# Side-chain swaps in a minibinder against a Siphonobacter lipocalin-like protein

The site on this Siphonobacter lipocalin-like domain-containing protein poses a mixed chemical problem. Aliphatic side chains lie among lysines and loops rich in glycine and serine, so a binder must cover greasy surface while accommodating polar backbone. All structures and binding effects described here are computed rather than measured.

Target sequence: MKKSLMLLALSAAFIFGCKKDDDNTNDGGTNNTKAALIKTWQSQSVVAYDVNSVIKQLPIYARGGSANLYDFGSFSVTFKSDGTFQRNDLDGANTTGTWALASDNKTITMTSTSGAVLKYSAESVTDKTATFKYILNVKNPTGIDAQIIDKAKSLGSPVQDGAYLNLVVTPK

Starting binder, a helical protein of 77 residues: NLSEEEEKEAAQEQVEYLAEIEDVFGSDDDIEDQIKDIKKELKKLEKKAKKDGADPKLEFAIKILKSFLSFLELKQQ

Computed backbone of the complex, before any changes:
Amino acid sequence: MKKSLMLLALSAAFIFGCKKDDDNTNDGGTNNTKAALIKTWQSQSVVAYDVNSVIKQLPIYARGGSANLYDFGSFSVTFKSDGTFQRNDLDGANTTGTWALASDNKTITMTSTSGAVLKYSAESVTDKTATFKYILNVKNPTGIDAQIIDKAKSLGSPVQDGAYLNLVVTPK
Amino acid sequence: NLSEEEEKEAAQEQVEYLAEIEDVFGSDDDIEDQIKDIKKELKKLEKKAKKDGADPKLEFAIKILKSFLSFLELKQQ
């Protein structure tokens, strides 16, 4: 919808005190992106997209926000140079395992010690901020997908296939 | 306990209600005007909630507008 797109498109890059982020390295080299990912990231903002046929953009969380729909304040993810990760999920669970960045320098795959797989698309990565796209598994939601979808239902918002989150993160 | 079909119908009605307020935001990129328009709509909806009592569609619309307002106010800082 034009209105929702225009409302968020104008504000998305700057809404939550993100530094000027056009220092993003655009060469796509694996060493640059992978090296920049190796740190602990905490949530700065979360916006849901393509939630349903009408709601194209839905602000969920902003650090310091007064009316967050869901509290992502405890979310964090650490990528380590030894190929391991640690993640503090929305439910307070700590998940560990291995991670890899695909050759496209965008697809991050996390495989937990239990064998569960979670993927982000790294839409942008700098030393100061990153944006991770996470597509919700709406058809067979388990774990974090089910928690997010159940929360959206409790707020009265149906969630369609293809709904995704953009997680803007900053170093912790 | 609603059936799956009843849940889909209720969800569709809620989405259609939200579409009715989408045009309130306008297309203007001036964040100050967007904040004013959202505040104006919030006052209308909150007054309606006081007058007409609880309505899940209305309560969700109010929460959505408050979320947008919070995002825009942070951007002004």
């Amino acid at each position: 919808m034009k209105k929702s797109l225009m409302l968020l498109a104008l504000s998305a890059a700057f809404i939550f005190g993100c530094k000027k982020d056009d220092d993003n390295t655009n060469d796509g080299g694996t060493n640059n992106t992978k090296a920049a990912l190796i740190k602990t990231w905490q949530s700065q903002s979360v916006v849901a997209y393509d939630v349903n046929s009408v709601i194209k953009q839905l602000p969920i969380y902003a650090r310091g926000g007064s009316a967050n729909l869901y509290d992502f304040g405890s979310f964090s993810v650490t990528f380590k140079s030894d190929g391991t990760f640690q993640r503090n999920d929305l439910d307070g669970a700590n998940t560990t395992g291995t991670w890899a960045l695909a050759s496209d320098n965008k697809t991050i795959t996390m495989t937990s010690t239990s064998g569960a797989v979670l993927k982000y698309s790294a839409e942008s990565v700098t030393d100061k901020t990153a944006t991770f796209k996470y597509i919700l598994n709406v058809k067979n939601p388990t774990g974090i997908d089910a928690q997010i979808i159940d929360k959206a239902k409790s707020l009265g918002s149906p969630v369609q296939d293809g709904a995704y989150l953009n997680l803007v993160v900053t170093p912790k | 306990n609603l059936s799956e079909e009843e849940e889909k119908e209720a969800a569709q009605e809620q989405v259609e209600y939200l579409a009715e307020i989408e045009d309130v935001f306008g297309s203007d990129d001036d964040i100050e005007d967007q904040i004013k328009d959202i505040k104006k709509e919030l006052k209308k909806l909150e007054k309606k909630a006081k007058k007409d009592g609880a309505d899940p569609k209305l309560e969700f619309a109010i929460k959505i507008l408050k979320s947008f307002l919070s995002f825009l106010e942070l951007k002004q800082q």

Each variant is made from, and compared with, the parent sequence, meaning the best design so far. Swaps always refer to the binder.

## Helix 1 and the start of helix 3

The first variant is E22Q+P56E+K57R. Binder E22 lies against target K3, while P56 and K57 have no lasting contacts. With these swaps, predicted binding goes down. No reliable pose emerges, and the loss cannot be assigned to any one swap.

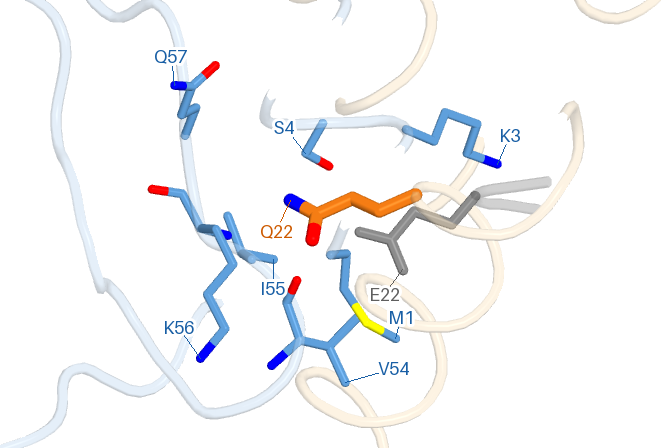
E22Q is overlaid on the parent pose near target K3, I55 and K56, with the old side chain gray, the new one orange and target residues blue. Only one of the repeated predictions is pictured each time, with dashes for its possible hydrogen bonds; the text counts only contacts that most of the models share.

In V15Q+K57R+I64M, the old V15 grazes target V54, K57 is free, and I64 rests on target L58. Compared with the parent sequence, the variant shows about the same predicted affinity and is not retained. In a shifted pose, R57 hydrogen-bonds to the backbone of target S154 and L155, and M64 reaches both I55 and L58. These gains may be offset by binder Q14 losing its hydrogen bond to target G156, and F60 its contacts with target I55 and S157.

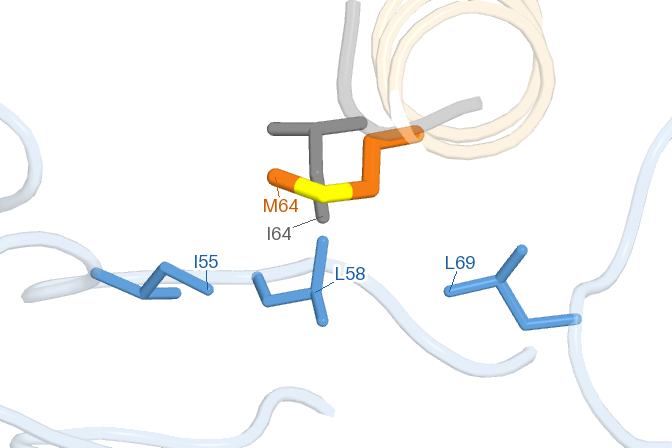
I64M is shown with target I55, L58 and L69.

A19K replaces a helix 1 alanine that has no regular partner on the target. The swap is predicted to be roughly affinity-neutral, and the parent stands. The variant's pose is too uncertain to show what the lysine does.

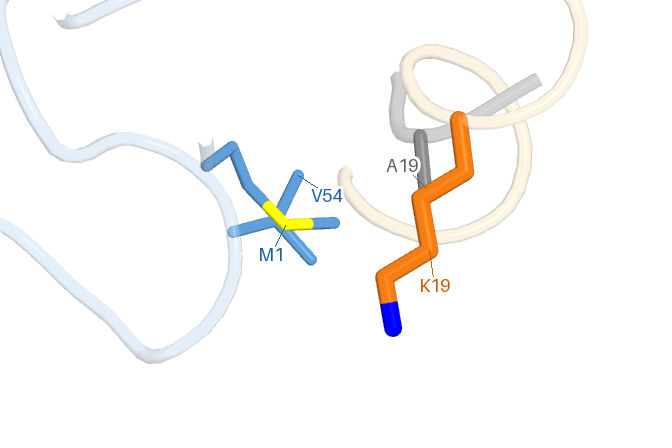
A19K is overlaid on the parent pose near target M1 and V54.

F25R+P56E+I64M alters the phenylalanine against target L7, the non-contacting proline and the isoleucine on target L58. Under these swaps, modelled binding is worse. There is no dependable pose, though placing a charge where a ring meets leucine is one plausible cost.

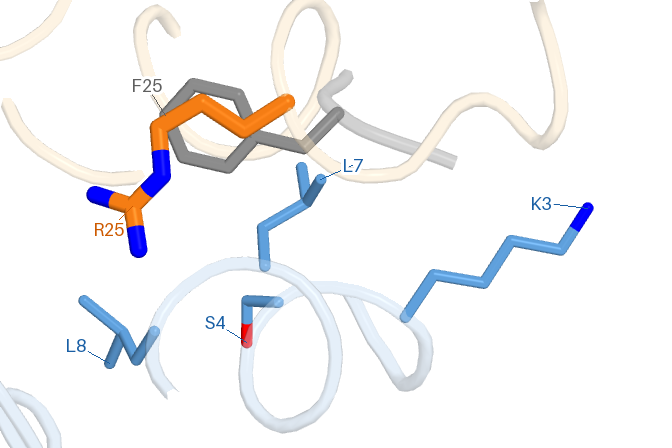
F25R is shown with target K3, S4, L7 and L8.

L18E+F60L+K63D involves the leucine on target I55, the ring against target I55, L155 and S157, and a lysine that brushes target L69 and L155. This variant shows reduced predicted binding and no settled pose. Adding carboxylates and shrinking a ring beside aliphatic residues may weaken the hydrophobic contact, although the effects are not separable.

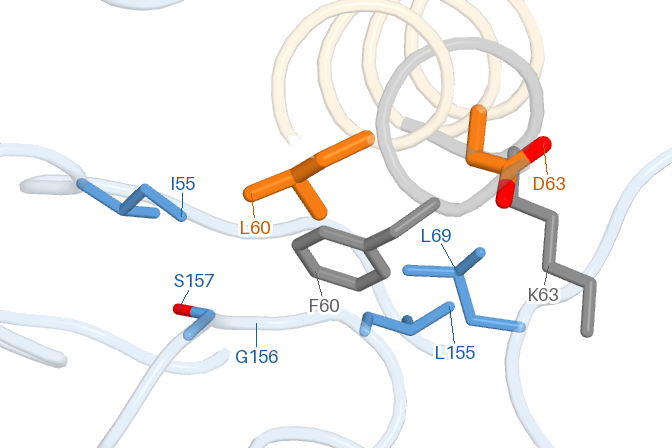
F60L and K63D are shown with target I55, L69, L155 and S157.

## Helix 3 along the target strand and loop

L74V shortens a side chain that lies on target A62, G64 and G65. Predicted binding goes up, and the variant becomes the parent sequence. V74 touches only A62, and the pose shifts: binder S70 gains a hydrogen bond to the backbone of target A67, while F25 leaves target L7. The smaller residue may let the helix sit more favorably against the loop.

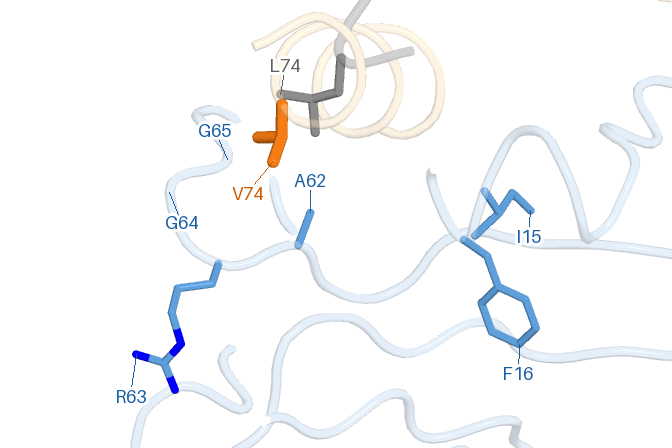
L74V is shown with target A62, R63, G64 and G65.

In E22D+I64T+V74H, the outgoing residues form a salt bridge with target K3, a contact with L58 and a contact with A62, respectively. Relative to the parent, the variant shows a large loss of predicted affinity and cannot be placed reliably. A shorter acid, a more polar neighbor for L58 and a bulkier residue by the loop could each contribute.

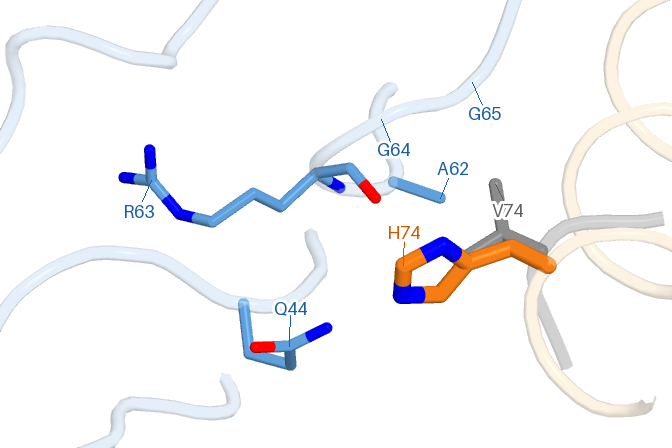
V74H is shown with target A62, R63, G64 and G65.

S70Y+F71I changes adjacent residues. S70 hydrogen-bonds to the backbone of target S66 and A67, and F71 covers target S45, V47, P59, Y61 and A62. The pair is predicted to be strongly affinity-reducing. No clear pose results, but tyrosine may be too large for the serine's place, and isoleucine cannot reproduce a broad aromatic face.

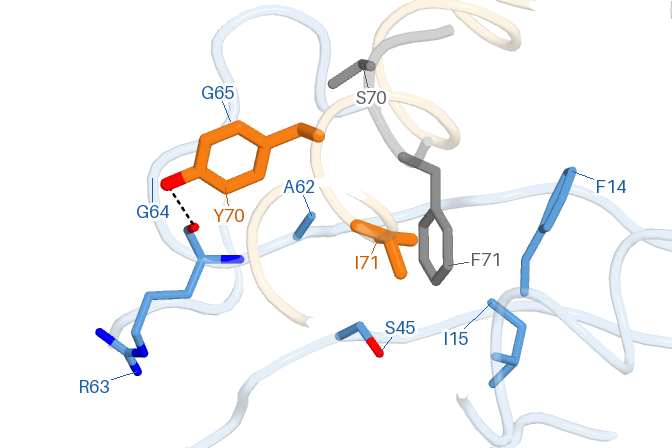
S70Y and F71I are shown with target S45, A62, G64 and G65.

E41L+P56E+F71Y combines two positions lacking stable contacts, in helices 2 and 3, with that same ring. Under these swaps, computed binding is better, and all three are carried forward. L41 and E56 remain unengaged, while Y71 keeps target S45, V47 and P59. The pose moves, and binder L18 takes over from F60 on target I55. Tyrosine preserves the aromatic surface, but the contacts do not reveal which swap produces the gain.

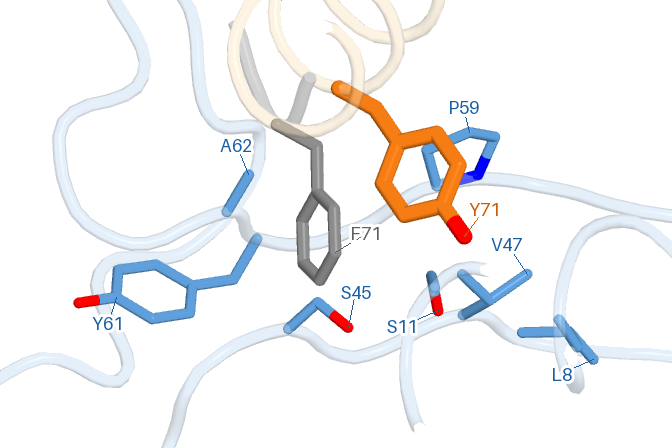
F71Y is shown with target S45, V47, P59, Y61 and A62.

S67D replaces a serine that hydrogen-bonds to the backbone of target P59 and touches target L69. The variant shows sharply reduced predicted binding, with no trustworthy pose. Aspartate probably fits poorly because it cannot donate a hydrogen bond as serine does, and it brings a charge close to a leucine.

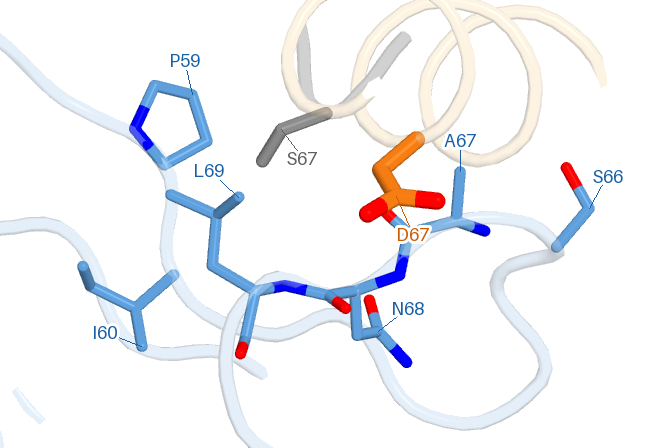
S67D is overlaid on the parent pose near target P59, I60 and L69.

## Helices 1 and 3 around target I55 to P59

E22Q+G26L falls in helix 1. E22 now lies on target I55 and hydrogen-bonds to the backbone of target Q57, while G26 has no consistent contact. Predicted binding goes up, making this the parent sequence. Q22 keeps those interactions and adds a bond to the backbone of target K56, as suits an amide that can both donate and accept. L26 lies against target K56 and Q57, and binder F25 reaches target P59. E22Q also appears in the unfavorable first variant, so any benefit probably depends on its context.

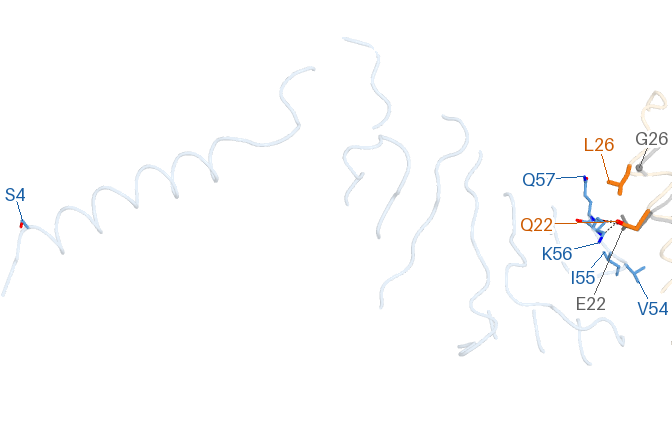
E22Q and G26L are shown with target I55, K56 and Q57.

L18Y+S70Q enlarges the leucine on target I55 and the serine bonded to the backbone of target S66 and A67. Against the parent, the variant shows a large loss of modelled affinity. Y18 still meets I55, and Q70 keeps both bonds while adding one to target N68. However, the pose shifts, parting binder F25 from target P59 and V74 from target A62. The extra bulk may displace the helices, outweighing the new contacts.

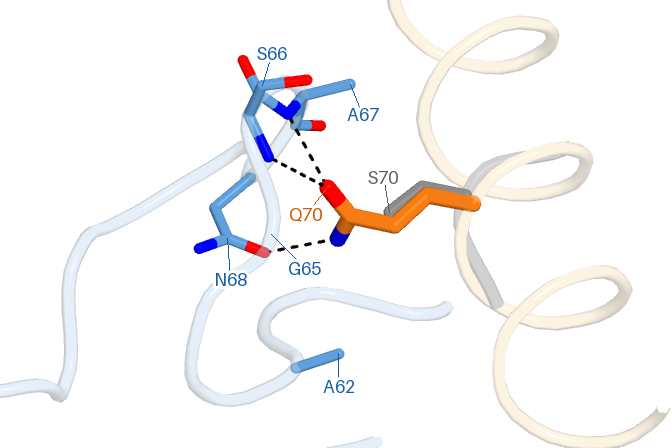
S70Q is shown with target A62, S66, A67 and N68, with the old binder overlaid on the new pose.

F68W+Y71L changes the rings flanking target P59, of which F68 also touches target L58 and Y71 touches target V47. The combination is predicted to be strongly affinity-reducing. W68 contacts target Q57 and P59, and L71 contacts P59 and A62, so neither retains its aliphatic partner. As the pose shifts, binder Q22 and L26 also lose target K56. Shape seems to matter here beyond hydrophobicity alone.

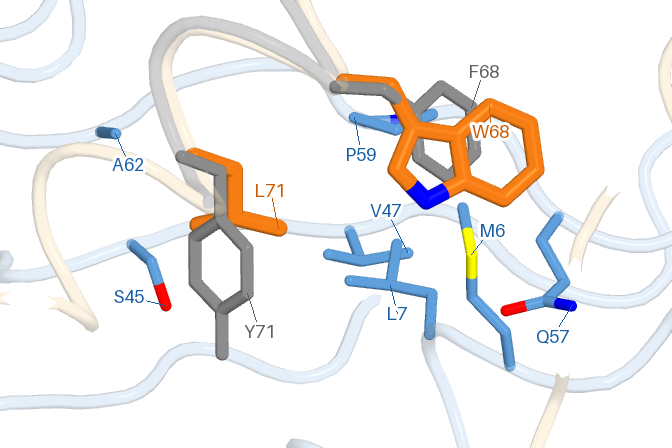
F68W and Y71L are shown with target V47, Q57, P59 and A62, with the old binder overlaid on the new pose.

F25R+K44R+K57R replaces the ring on target Q57 and P59, along with two lysines that make no persistent contact. Under these swaps, predicted binding is worse. R25 only skims Q57, and the other arginines find no partner. Binder L26 moves from target K56 toward V47 and P59, and F68 loses target L58. Removal of the ring is the likeliest cause, consistent with the earlier F25R variant, although neither isolates it.

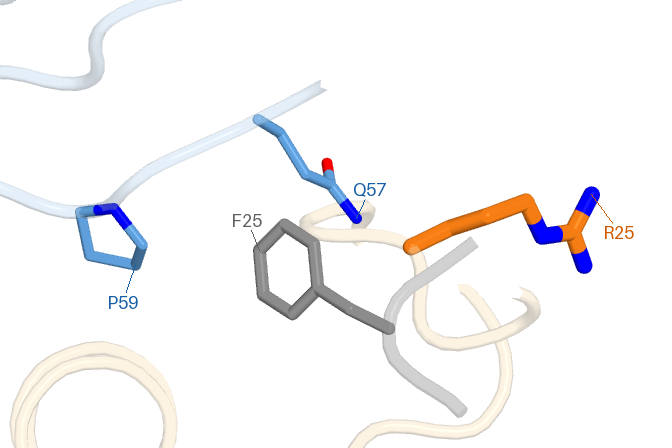
F25R is shown with target Q57 and P59.

## The target helix around L155

In Q14F+V15Q+K57R, the old Q14 lightly contacts target L155 and G156, V15 rests on target V54, and K57 is unengaged. The variant shows improved predicted binding and becomes the parent sequence. F14 lies on target L155, Q15 hydrogen-bonds to the backbone of G156, and R57 both touches L155 and bonds to its backbone. Binder E56 now forms a salt bridge with target K151, and K63 no longer sits near that like charge. V15Q and K57R bring no gain in their earlier combination with I64M, so F14 or the altered parent may be what makes them useful.

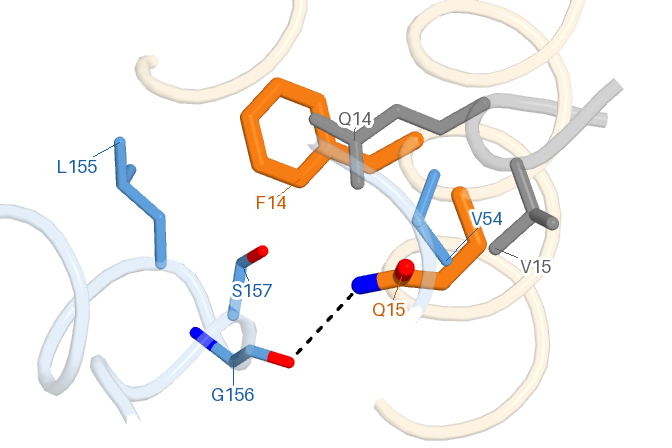
Q14F and V15Q are shown with target V54, L155, G156 and S157.

## The complete interface

The best design overall carries Q14F+V15Q+E22Q+G26L+E41L+P56E+K57R+F71Y+L74V. Its predicted binding is far better than that of the starting binder, and its interface is modelled with confidence.

Final sequence: NLSEEEEKEAAQEFQEYLAEIQDVFLSDDDIEDQIKDIKKLLKKLEKKAKKDGADERLEFAIKILKSFLSYLEVKQQ

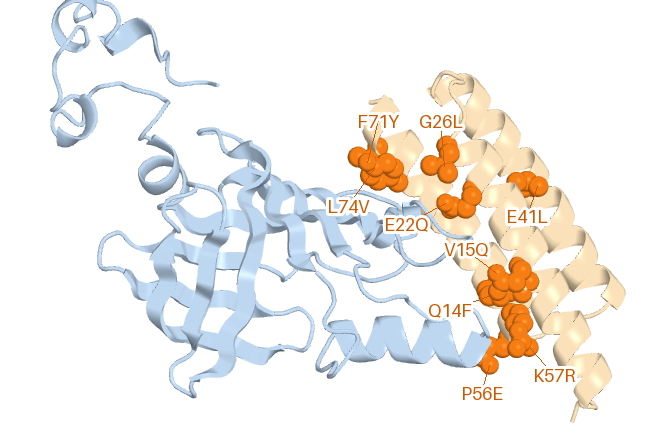
The final complex is shown with the target pale blue, the binder pale orange and side chains that differ from the start as orange spheres.

The predictions favor a hydrophobic core in which binder F25, F68 and Y71 surround target P59, L18 and I64 cover target I55 and L58, and F14 and F60 meet target L155. Binder L26 extends this surface over target K56 and Q57. Along the target's P59 to L69 stretch, they favor compact side chains: serines at binder positions 67 and 70 for backbone hydrogen bonds, and valine at 74. Binder Q15, Q22 and R57 supply further bonds to the target backbone, and E56 complements target K151.

The clearest swap to avoid is aspartate at binder position 67. Bulk at 70, charge at 18 or 25, and aliphatic replacements for the rings at 60 and 71 also appear unfavorable, although each is seen only in combination with other swaps.